# Side-chain swaps in a minibinder against BolA

The binder covers a surface of the gammaproteobacterial cell division protein BolA where a helical stretch runs beside a strand. The helical part presents a mixture of polar and hydrophobic side chains, while the strand offers backbone groups for hydrogen bonding.

Target sequence: MITAEDIQQRLESGIEGAQAMVRLDGNKCLVAVASAAFEGLRSVKKQQLVYACLNELIASGELHAVSMHTYTPSEWESQKKLGIPGF

Starting minibinder, 67 residues: PPTIYDLIQALVDDLAAKEDRGELTVDEVFRRVERYFRRYPGLTPPERAALIMVVFNLVDELEEEED

Initially, binder helix 1 lies along the target from R42 to A59, and helix 3 reaches across to the target strand at V66 to T70. Each trial alters the template, meaning the best design so far. All structures and changes in binding are computational predictions, with no measurement to confirm them.

## Trial 1: M53Q and E64R

The swaps M53Q and E64R together score above the starting design and give a new template. In helix 3, M53 rests against target Y51, I58, A65 and V66, whereas the more polar Q53 lies along target A65, V66 and S67. Binder position 64 only grazes the target with either residue. Neither swap can be credited alone.

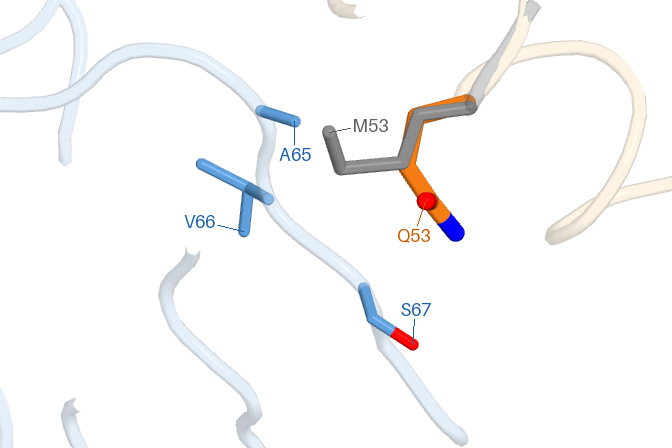
M53Q near target A65, V66 and S67, with the old binder laid onto the new pose, the old side chain gray, the new one orange and target residues blue. The close-ups each come from a single predicted structure, whose polar contacts are dashed; the text follows the consensus of the predictions, so the two can differ.

## Trial 2: L15H, E19Y, D20E and L24F

Combining L15H, E19Y, D20E and L24F is predicted to be strongly deleterious, and the template stands. The variant cannot be placed reliably on BolA. In the template, L15 touches target V44, E19 hydrogen-bonds to the backbone of target S43 and V44, and D20 and L24 make marginal contact. Losing the glutamate's bonds is one plausible cause.

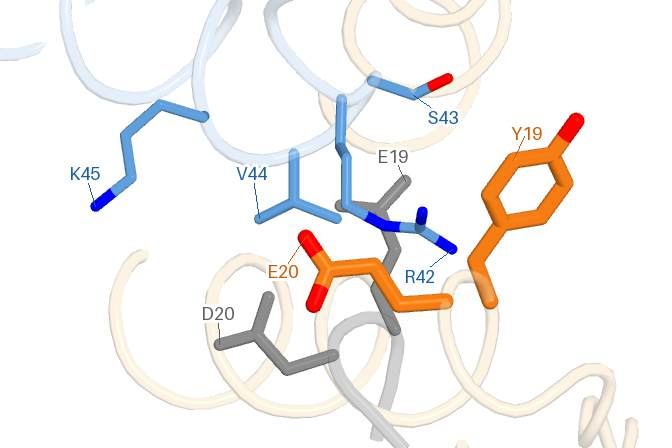
E19Y and D20E near target R42 to K45, with the variant laid onto the earlier pose.

## Trial 3: V12L

V12L is superior by the score and is carried forward. In helix 1, valine meets target Q48 and Y51; leucine keeps both and also reaches target V44. The longer hydrophobic side chain probably fills this space better. Elsewhere, binder I4 gains contact with target I58, and binder A50 with target H64.

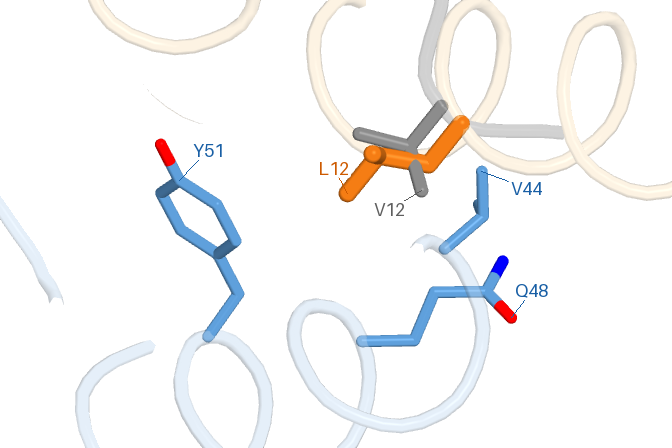
V12L beside target V44, Q48 and Y51.

## Trial 4: L12I, D13N, L15F and L58N

The set L12I, D13N, L15F and L58N scores far below the template and is discarded. No dependable pose emerges. All three original leucines touch target V44, and D13 hydrogen-bonds to target Q48. Reshaping this hydrophobic cluster while adding a polar asparagine may disrupt it, although no single swap is isolated.

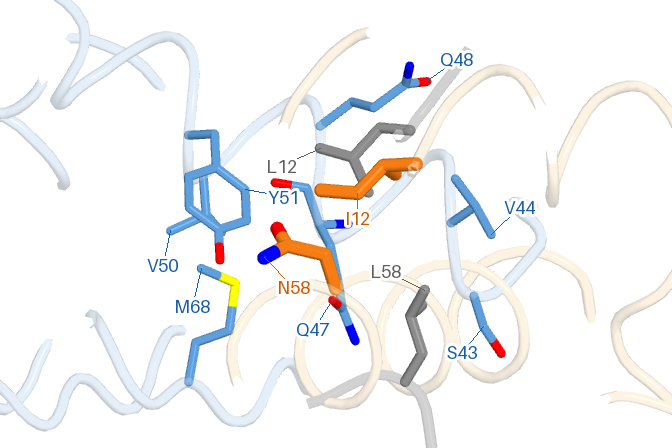
L12I and L58N near target V44, Q47, Q48 and Y51, with the variant laid onto the earlier pose.

## Trial 5: Q9W

Q9W is predicted to be beneficial and joins the template. The glutamine in helix 1 only brushes target Q48 and Y51, whereas tryptophan settles against target Q48 and A52. Its broad ring presumably buries more of the target helix. Binder T3 also gains contact with target A59, while binder N57 loses target S67.

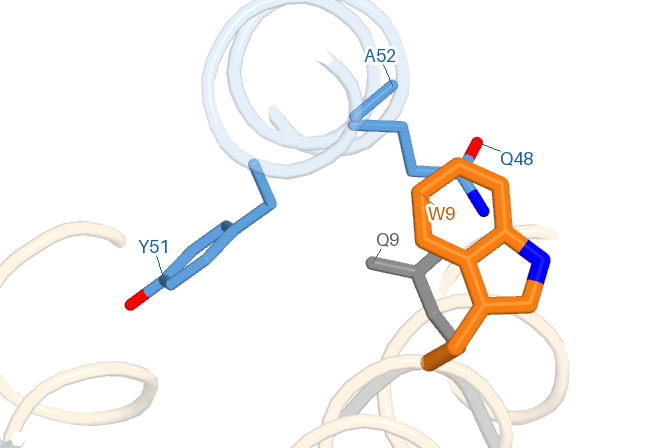
Q9W beside target Q48, Y51 and A52.

## Trial 6: N57R

N57R is markedly inferior by the score, so asparagine stays. From helix 3, N57 hydrogen-bonds to the backbone of target V66 and M68, and through its own backbone to target Q47. Arginine trades these bonds for one to target H69. A short amide, able both to donate and to accept, appears to match the strand edge better than a long cation.

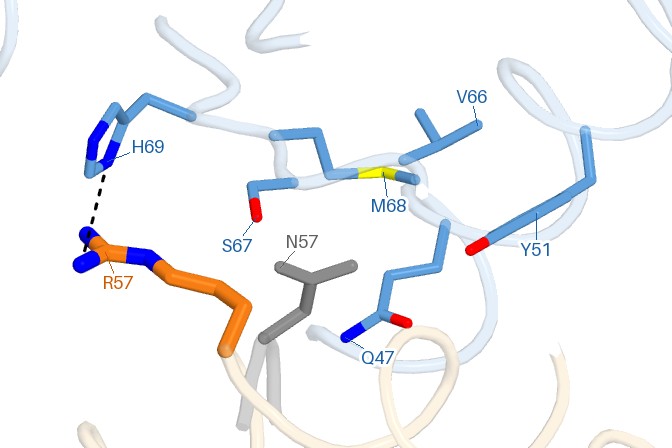
N57R among target Q47, V66, M68 and H69.

## Trial 7: Q53V

Q53V scores below the template and is dropped. Both residues contact target A65, V66 and S67, so the local partners do not explain the difference. Farther away, binder T3 and I4 lose target A59 and I58, while binder N57 regains target S67, suggesting a small change in seating.

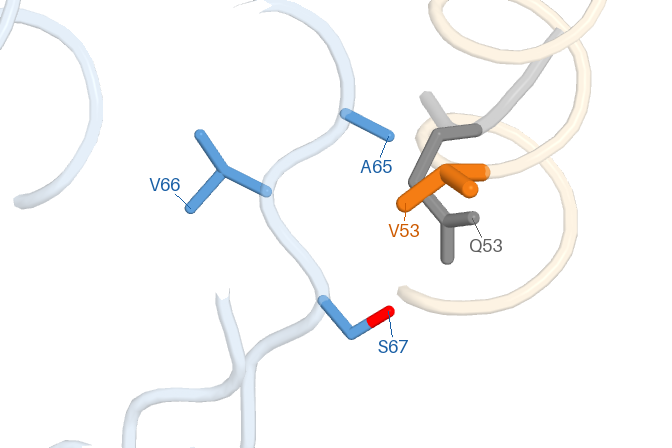
Q53V beside target A65, V66 and S67.

## Trial 8: A49V

A49V is predicted to be neutral and is not retained. Either residue at this helix 3 position merely skims target A65, so the added bulk finds no new partner.

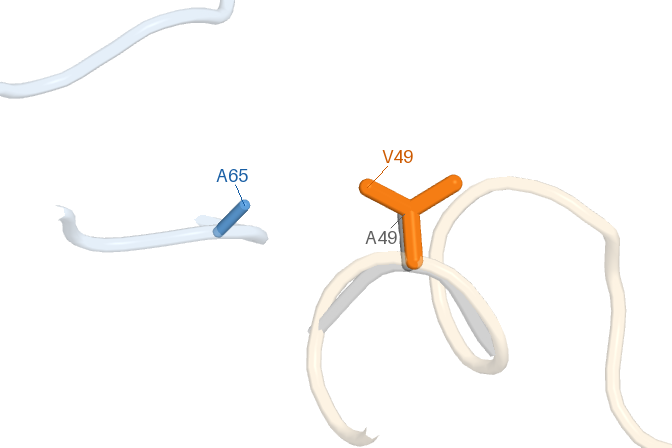
A49V near target A65.

## Trial 9: Y5L

With Y5L, the design scores above the template and replaces it. Tyrosine, early in helix 1, spans target Y51, N55, I58 and A59; leucine keeps only N55 and I58. Binder W9 now lies against target Y51 and N55 and hydrogen-bonds to the latter, although binder T3, I4 and L12 shed contacts. The smaller residue may give the tryptophan room to settle.

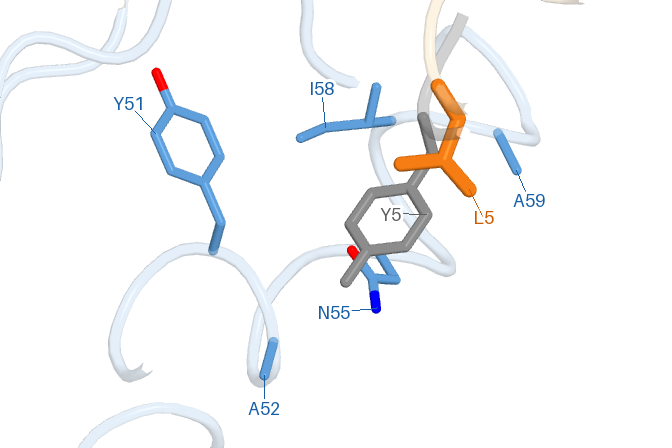
Y5L beside target Y51, N55, I58 and A59.

## Trial 10: P46I

P46I scores level with the template, which keeps its proline. Both nonpolar residues meet target H64 from the start of helix 3. A new hydrogen bond between binder D60 and target H69 brings no evident advantage.

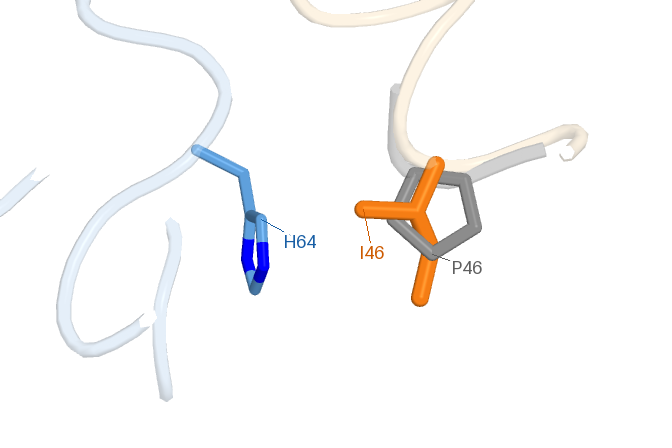
P46I beside target H64.

## Trial 11: E19M

E19M is predicted to be strongly deleterious and is rejected. Glutamate, late in helix 1, lies against target R42, S43 and V44 and hydrogen-bonds to the backbone of the last two. Methionine holds no stable contact, and the pose shifts: binder W9 moves onto target V44 and Q47, while binder L5 and I8 lose their partners. The carboxylate probably anchors the binder by capping the start of the target helix, which methionine cannot do.

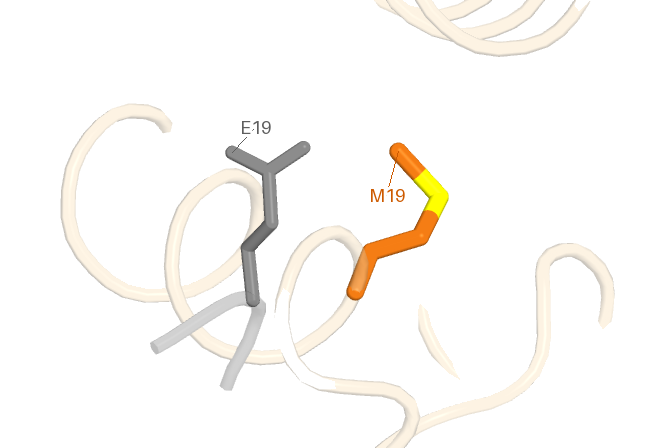
E19M, with the old binder laid onto the new pose.

## Trial 12: P1G, L5D, V26P and R64A

The variant carrying P1G, L5D, V26P and R64A is far inferior by the score and is set aside. Of these positions, only 5 steadily touches BolA. Aspartate there hydrogen-bonds to target Y51 and N55 but gives up hydrophobic contact with target I58, and binder W9 loses target N55. The charge may be poorly tolerated, but proline could also distort binder helix 2.

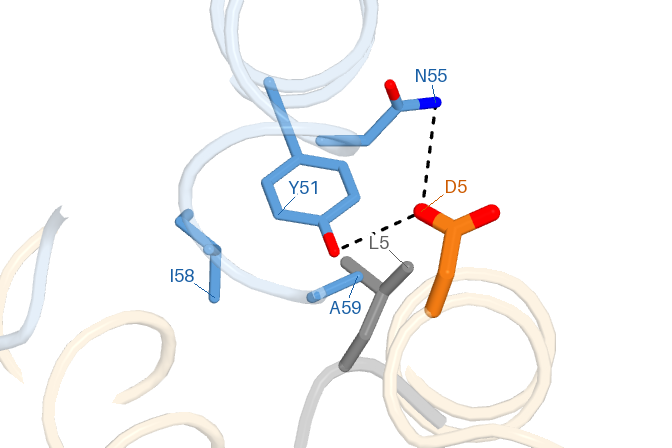
L5D beside target Y51, N55, I58 and A59.

## Trial 13: K18I, P45R, E65Q and E66A

Together, K18I, P45R, E65Q and E66A are superior by the score, and all enter the template. Near the end of helix 3, Q65 preserves the glutamate's hydrogen bond to target S43; the other positions have no lasting contact before or after. Binder D60 gains a hydrogen bond to target H69, but that also accompanies the neutral P46I. The contacts leave this gain unexplained.

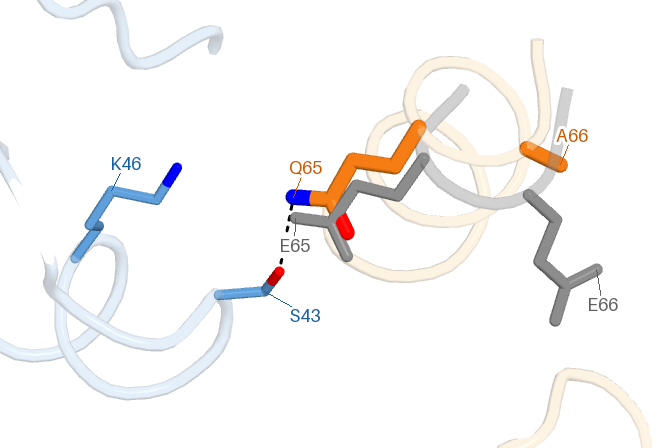
E65Q and E66A with target S43 and K46.

## Trial 14: L58R

L58R scores far below the template, and leucine is kept. In helix 3, L58 sits against target S43 and V44, whereas the arginine variant yields no trustworthy pose. A long, charged side chain probably cannot be accommodated here. A need for hydrophobicity would also fit the earlier set containing L58N.

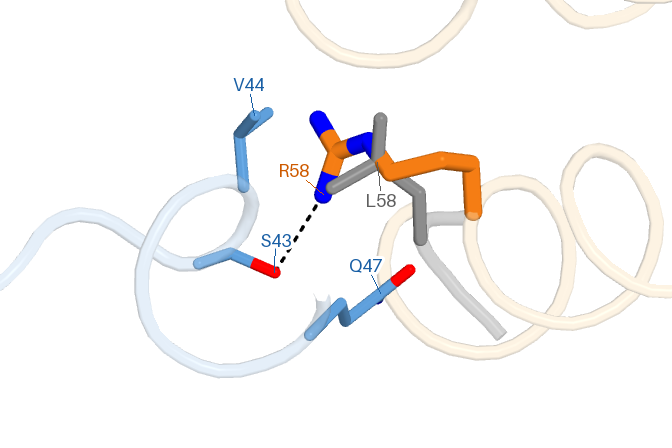
L58R with target S43, V44 and Q47.

## Trial 15: I4L and L15F

The pair I4L and L15F is predicted to be neutral, leaving the template unchanged. In helix 1, L4 engages target I58 and H64 where isoleucine scarcely reaches I58, and F15 touches target V44 as leucine does. Binder P46 loses target H64, however, and binder R64 approaches the like-charged target K46, so gains and losses may cancel.

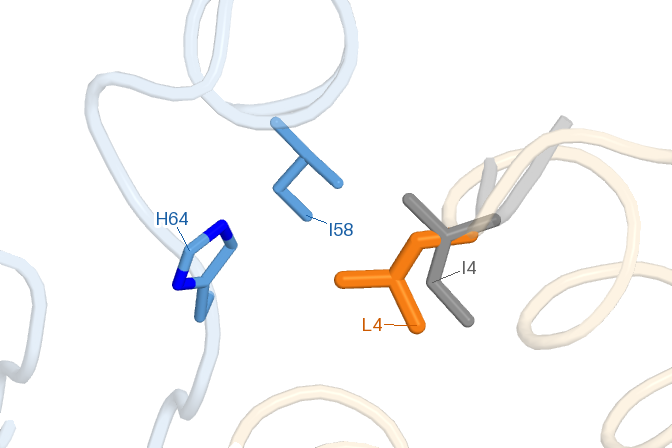
I4L beside target I58 and H64.

## Trial 16: P46I

On the current template, P46I again scores about level and is not adopted. Isoleucine simply takes over proline's contact with target H64.

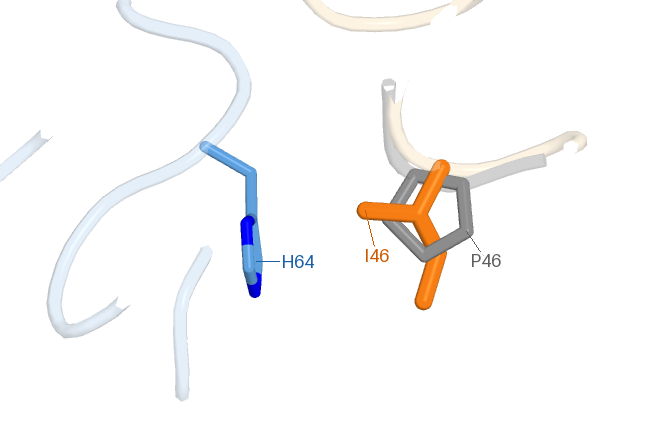
P46I next to target H64.

## The resulting design and what BolA favors

The best design comes from trial 13 and scores far above the start, with a confidently predicted interface. It carries Y5L, Q9W, V12L, K18I, P45R, M53Q, E64R, E65Q and E66A.

Final sequence: PPTILDLIWALLDDLAAIEDRGELTVDEVFRRVERYFRRYPGLTRPERAALIQVVFNLVDELERQAD

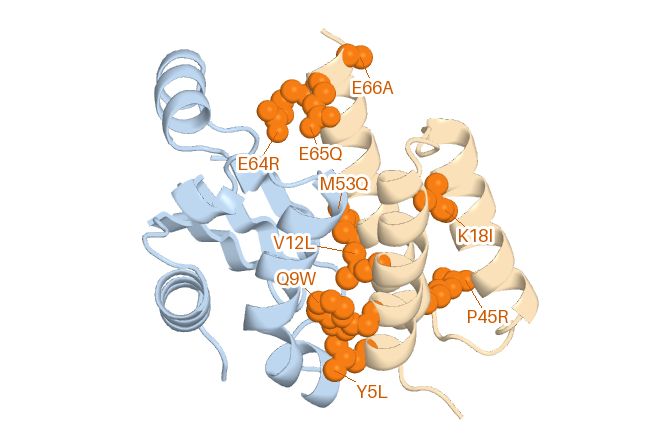
The final complex, with the target pale blue, the binder pale orange and side chains that differ from the start as orange spheres.

The predictions favor a hydrophobic face against the target's helical stretch: leucine at binder position 5, tryptophan at 9 and leucine at 12 together cover target Q48, Y51, A52, N55 and I58, while binder L15 and L58 meet target V44. Two polar anchors grip the target backbone, with binder E19 at target S43 and V44 and binder N57 at target V66 and M68. Beside the strand, glutamine is preferred to valine at binder position 53.

The nonpolar swaps tried at binder positions 46 and 49, and jointly at 4 and 15, offer no predicted gain. The models argue against replacing the carboxylate of E19 or the short amide of N57, and against arginine at binder position 58. Less certainly, because other swaps accompany them, they also disfavor asparagine at 58 and aspartate at 5.